The target was a DNA-binding protein from Gammaproteobacteria.

Target sequence: MKLEQYLGIQIKRQRQAQELKLADVARIAGISQGMLSKIENAQVSTSLDNLSRLCDVLGMPMSKLFSQYDQQGSSALLVKADEGLEVVRRGTEKGHTYHLLNHTRGPKKSFEAYMVTMDDASEEFPTFSHPGTEFLHLLEGELIYRHGNQLYPMQAGDSLTFDGDIPHGPEQLVQVPIKLLSIMNYGAQGD

Starting minibinder sequence: SNDPRSLAFIADLAYEVLREMREQGSSKEAAREVADFFIDQLPPSPERDELKRQVEAIFNYFFN

All structures and changes in binding described here were predicted computationally, and none was confirmed by measurement.

## Variant 1: E33K

Binder E33, in helix 2, hydrogen-bonded to target Y69 and lay against Y69 and Q71. Placed in the starting design, which served as the first template, E33K left predicted binding about where it was. Lysine still touched Y69 but lost the hydrogen bond and the Q71 contact, and binder Q24 lost its backbone hydrogen bond with target G106. These interactions seemed to contribute little, and the mutation was not kept.

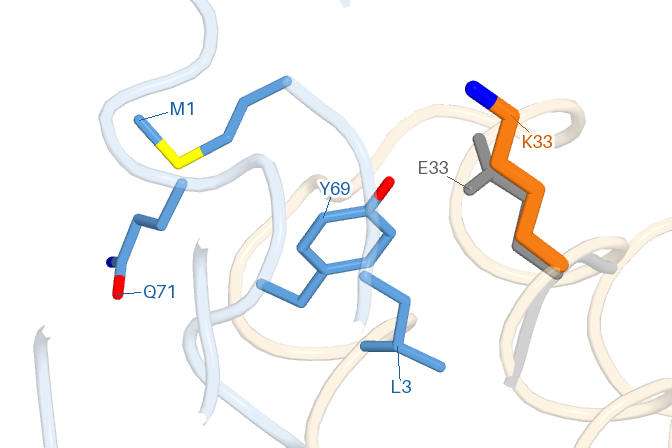
E33K, with the old side chain in gray, the new one in orange, and target L3, Y69 and Q71 in blue. Only one of the repeated predictions is pictured each time, with dashes for its possible hydrogen bonds; some don't hold up in repeat predictions, and the text doesn't count them.

## Variant 2: I10V, E16D, F37Q

In helix 1, binder I10 touched target L48 and E16 grazed target S63. In helix 2, F37 rested against target L3, L48, L51 and F66. The predicted verdict on these mutations was much worse binding, and they were dropped. The complex could not be modelled reliably. Putting a polar amide on a hydrophobic patch was a plausible cause, although F37Q was not tested alone.

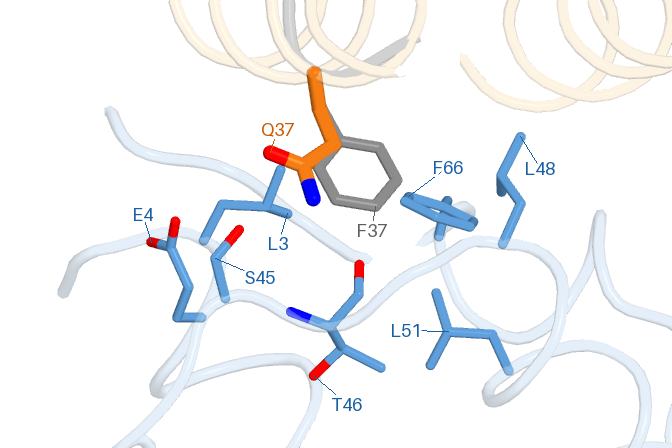
F37Q near target L3, L48, L51 and F66, with the variant overlaid on the template's pose.

## Variant 3: E20F

Binder E20, in helix 1, formed a salt bridge with target K64 and also touched S67. After E20F, the predicted affinity was lower, so the template was retained. Phenylalanine lay against target S63 and S67, while the salt bridge and the bond from binder Q24 to target G106 disappeared. A nonpolar ring probably made a poor partner for these serine hydroxyls.

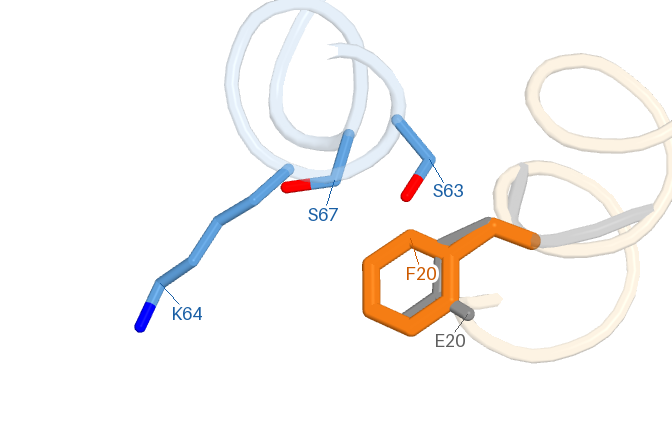
E20F beside target S63, K64 and S67, with the template overlaid on the new pose.

## Variant 4: E20Y, F37H, Q41V

Binder E20 paired with target K64, F37 covered the hydrophobic patch around target F66, and Q41 touched target L48 and hydrogen-bonded to its backbone. When the binder was modified at all three sites, its predicted affinity fell sharply, and the variant was discarded. No dependable bound structure emerged. Histidine is more polar than phenylalanine and valine's side chain cannot hydrogen-bond, so either may have hurt, but the three effects could not be separated.

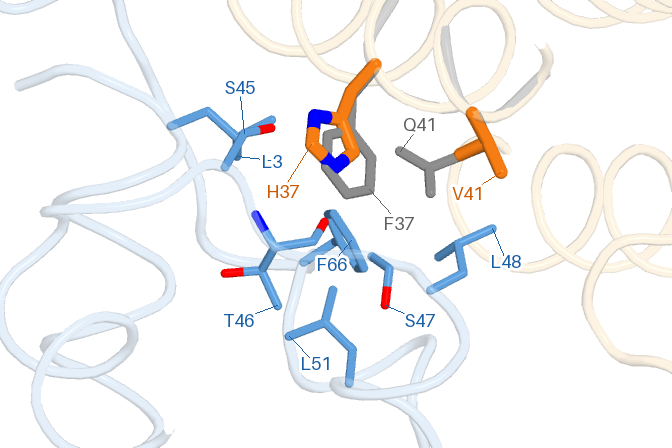
F37H and Q41V near target L3, S47, L48, L51 and F66, overlaid on the template's pose.

## Variant 5: E20Q

This mutation removed the charge with which binder E20 engaged target K64, while preserving side-chain length. Taken on its own, E20Q was predicted to favor binding, and the variant became the template. Glutamine gave up K64 and hydrogen-bonded to target S67. Along helix 1, binder F9, L13 and V17 gained contacts with target M62, S63 and S67, respectively, although binder Q24 lost its bond to target G106. A neutral amide apparently suited the serines and may have let the helix settle closer.

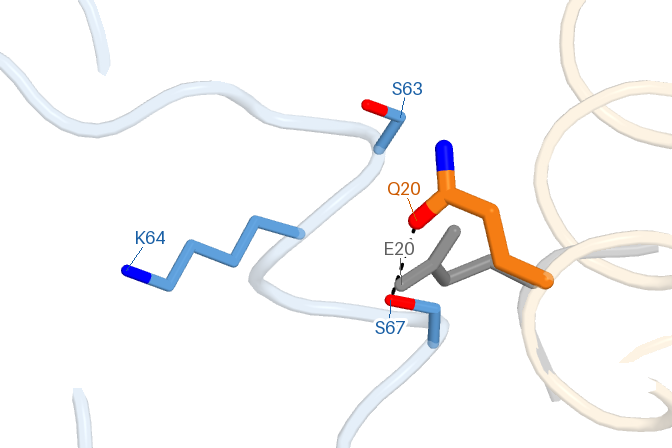
E20Q beside target S63, K64 and S67, with the earlier binder overlaid on the new pose.

## Variant 6: Q41Y

Binder Q41, in helix 2, lay against target L48 and hydrogen-bonded to its backbone. Q41Y yielded a binder expected to grip the target far less firmly than the template, and was rejected. Tyrosine touched target S47 and L48 without making the hydrogen bond, and binder P4 and L13 lost contact with L48. The bulky ring probably both removed a polar anchor and disturbed the surrounding packing.

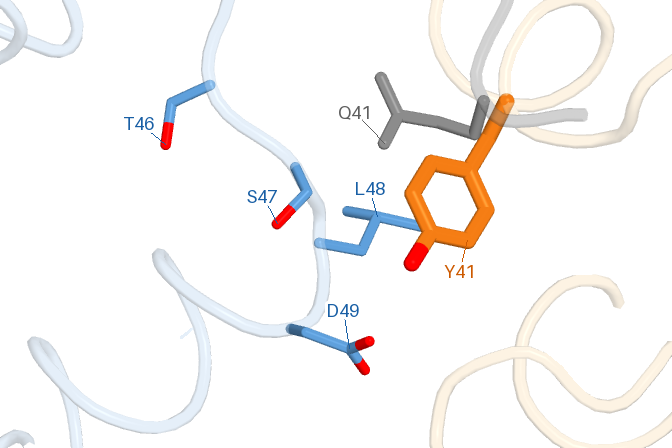
Q41Y beside target T46, S47, L48 and D49.

## Variant 7: Q20S

Binder Q20 touched and hydrogen-bonded to target S67. Introduced into the template, Q20S shifted predicted binding unfavorably and was not kept. Serine only brushed target S63 and S67. Binder V17 and Q24 also lost their interactions with S67, as did P4 with target L48. Polarity alone thus seemed insufficient at position 20, where glutamine's reach probably mattered too.

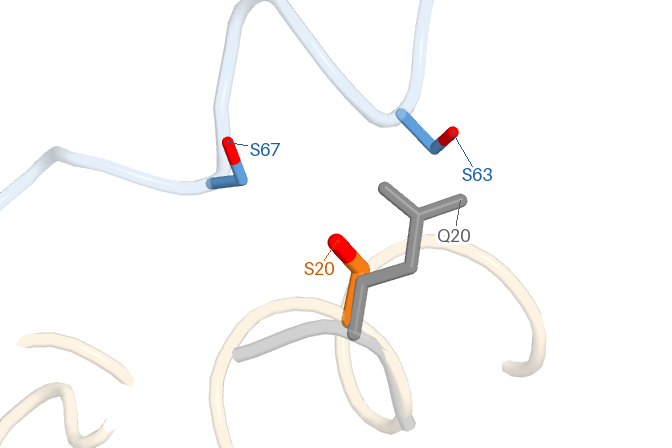
Q20S beside target S63 and S67, with the template overlaid on the new pose.

## Variant 8: E33A, F38R

In helix 2, binder E33 hydrogen-bonded to target Y69, and F38 sat against target L48 and F66. The computed verdict on this pair was greatly worsened binding, and the template stood. The binder could not be placed on the target with confidence. Because E33K had shed the Y69 bond at little predicted cost, the likelier cause was arginine's charge among hydrophobic side chains, though it was not isolated.

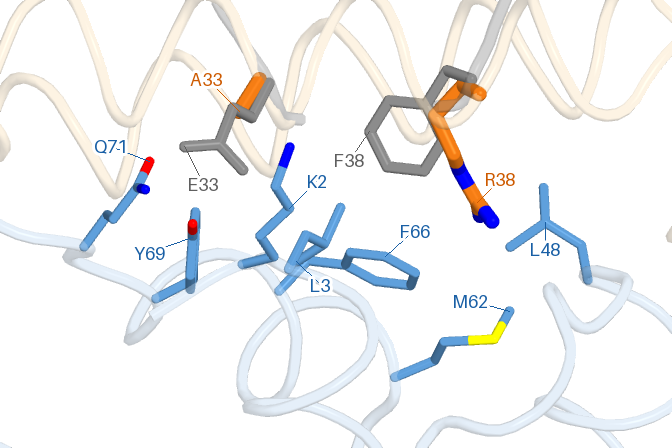
E33A and F38R near target L48, M62, F66 and Y69, overlaid on the template's pose.

## Variant 9: Q24L, F38L, D40G

Binder Q24, in helix 1, hydrogen-bonded to the backbone of target S67. Binder F38 touched target L48 and F66, whereas D40 had no persistent target contact. After the three mutations, predicted affinity was higher, and all were carried into the template.

Binder L24 rested against target S67, L38 retained only target L48, and G40 made no lasting contact. Binder F37 also lost contact with target L48. These contacts did not explain the gain, and no single mutation could be credited, but position 38 evidently tolerated a smaller hydrophobic residue.

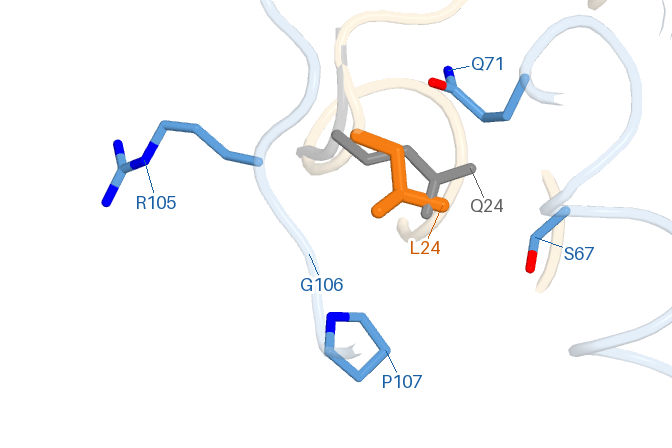
Q24L near target S67, Q71, R105 and G106, with the earlier binder overlaid on the new pose.

## Variant 10: V34I

Binder V34, in helix 2, nestled against target L3, F66 and Y69. With the binder modified by V34I, its computed affinity held roughly steady, and the template was unchanged. Isoleucine kept the same partners, while binder L13 gained contact with target F66. The site seemed to accommodate an extra methyl group without clear benefit.

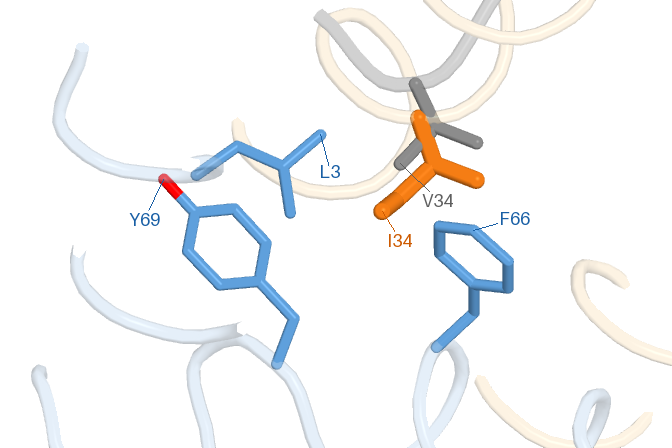
V34I against target L3, F66 and Y69.

## Variant 11: S6R, F63M

Neither binder S6, in the loop before helix 1, nor F63, in helix 3, consistently touched the target. Taken together, S6R and F63M appeared about neutral for predicted binding and were not retained. Binder R6 formed a salt bridge with target D49, while M63 stayed out of the interface. Binder F9 and L38 gained contacts with target L48 and F66, respectively, but P4 lost target L48 and D49. The gains and losses may have cancelled.

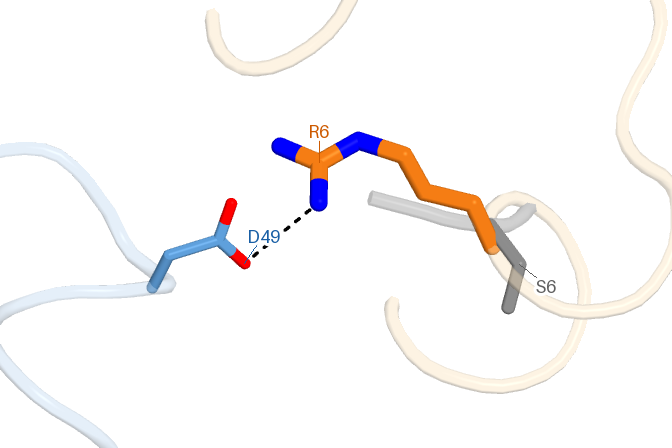
S6R beside target D49, with the template overlaid on the new pose.

## Variant 12: L7V, V34I

Binder L7, in helix 1, had no regular target partner, whereas V34 touched target L3, F66 and Y69. The two mutations yielded a binder predicted to grip about as firmly as the template, and neither was kept. Binder V7 remained uninvolved, I34 preserved valine's contacts, and S26 gained contact with target D70. Both conservative changes seemed to be tolerated.

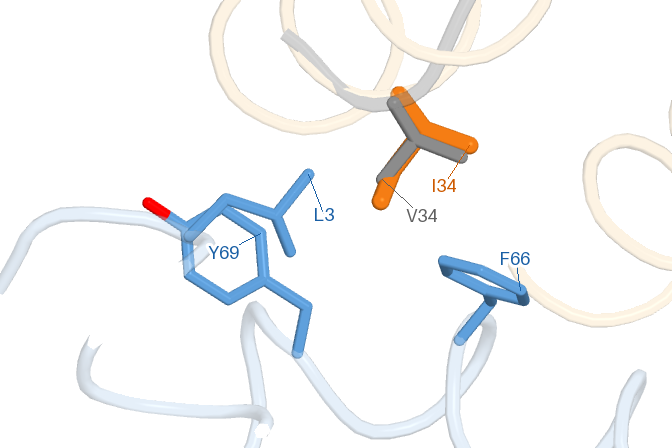
V34I with target L3, F66 and Y69.

## Variant 13: I10R

Binder I10, in helix 1, made a hydrophobic contact with target L48. Placed in the template, I10R shifted modelled binding unfavorably and was dropped. Arginine still touched L48, and binder L38 reached target F66, but binder P4 lost its L48 contact. Arginine's charged tip probably suited this nonpolar surface less well than compact isoleucine did.

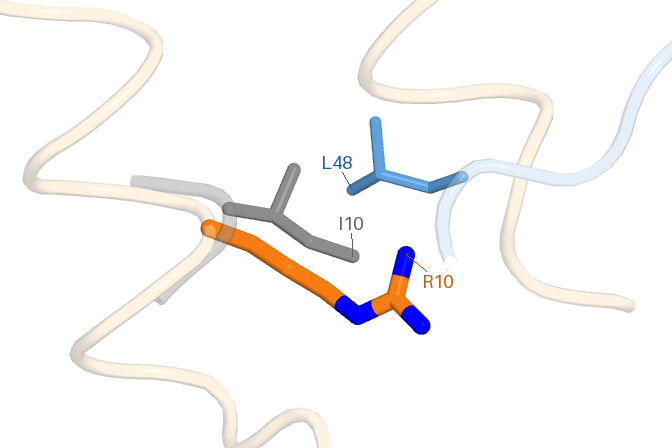
I10R beside target L48.

## Variant 14: L18F, V34I

Binder L18, in helix 1, made no sustained target contact, while V34 lay against target L3, F66 and Y69. The predicted verdict on the pair was improved binding, and this variant became the template. Binder F18 did not engage the target either, and I34 kept the existing partners, but Q20 and S26 gained contacts with target S63 and D70, respectively.

Since V34I alone had been about neutral, the gain appeared to require L18F, either by itself or together with I34. The larger ring may have adjusted packing within the binder and so helped position its interface residues.

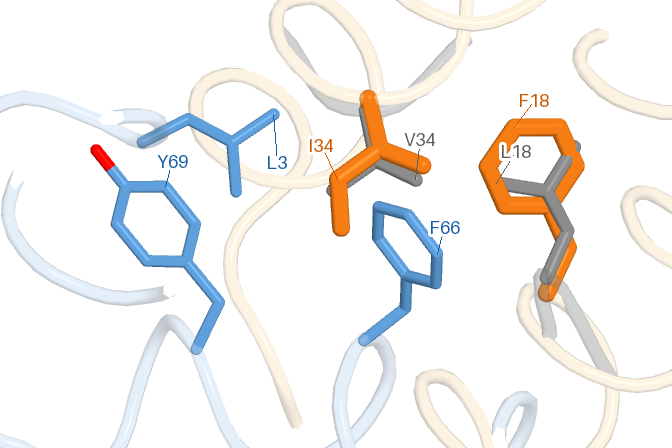
V34I and L18F with target L3, F66 and Y69, with the earlier binder overlaid on the new pose.

## Variant 15: V17T, F18L, L24Q

In helix 1, binder V17 touched target S63, F66 and S67, F18 had no stable target contact, and L24 skimmed target S67, Q71 and R105. After V17T and the two reversions, predicted affinity was lower, and the template was retained. Binder T17 kept target F66 and S67 but lost S63, Q24 regained its bond to the S67 backbone, and L38 gained contact with F66. Binder L18 remained outside the interface. A hydroxyl beside target F66 or the loss of binder F18 could have been responsible, but no mutation was isolated.

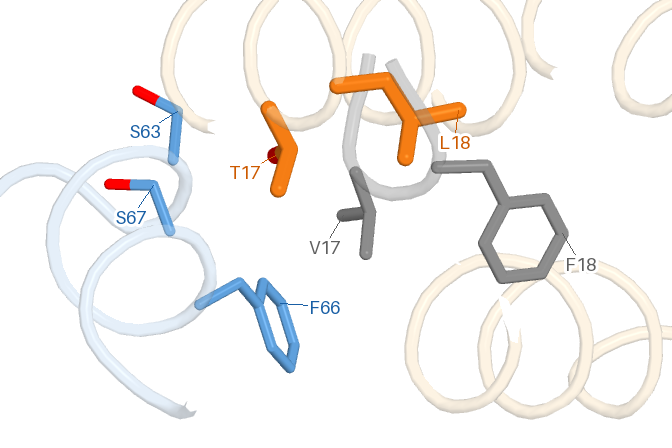
V17T and F18L with target S63, F66 and S67.

## Variant 16: F9M, E16N, S27Y

In helix 1, binder F9 and E16 touched target M62 and S63, respectively. In the following loop, S27 hydrogen-bonded to target D70 through both backbone and side chain. With these three mutations, the binder's predicted affinity fell steeply, and none was kept. No reliable complex was obtained. Replacing a small hydrogen-bonding serine with bulky tyrosine may have disrupted the hold on D70, although the other mutations could also have contributed.

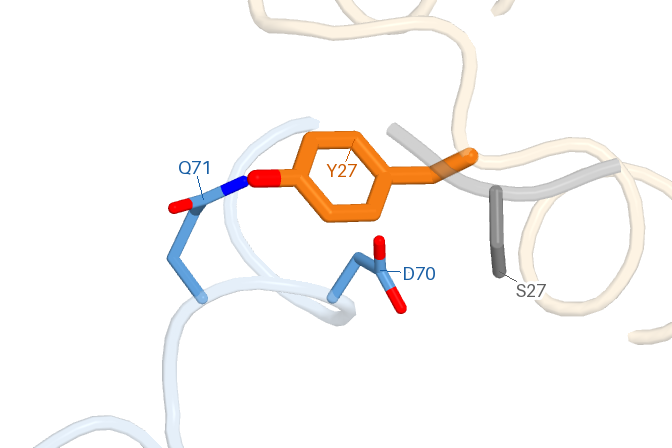
S27Y near target D70 and Q71, overlaid on the template's pose.

## Final design and target preferences

Variant 14 was the best design overall and was predicted to bind far better than the start. It carried L18F, E20Q, Q24L, V34I, F38L and D40G, and its interface was modelled with confidence.

Final sequence: SNDPRSLAFIADLAYEVFRQMRELGSSKEAAREIADFLIGQLPPSPERDELKRQVEAIFNYFFN

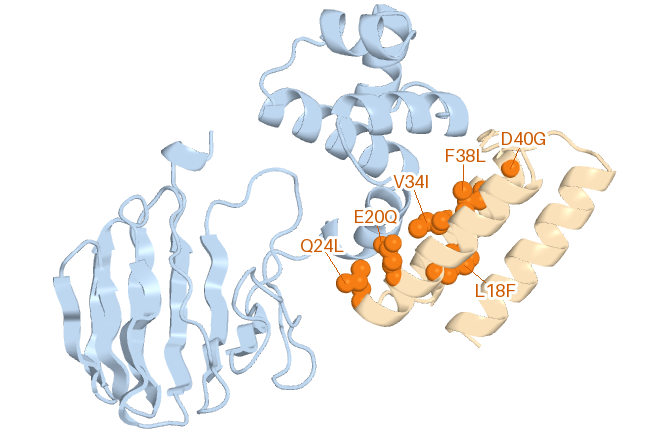
The final complex, with the target in pale blue, the binder in pale orange and side chains that differ from the start as orange spheres.

The predictions favored hydrophobic side chains at binder positions 9, 10, 13, 17, 34, 37 and 38, covering target L3, L48, L51, M62, F66 and Y69. Valine or isoleucine served at 34, and phenylalanine or leucine at 38. Around this core, they favored glutamine at 20, reaching target S63 and S67, and at 41, bonding to the backbone of target L48. The best design also kept binder S27 bonded to target D70, and phenylalanine at 18 appeared to help indirectly.

The predictions disfavored arginine at binder position 10, phenylalanine or serine at 20, and especially tyrosine at 41. Polar or charged residues at 17, 37 and 38 and a bulky residue at 27 also appeared best avoided, although these were tested only alongside other mutations. Salt bridges to target K64 or D49 brought no clear predicted advantage.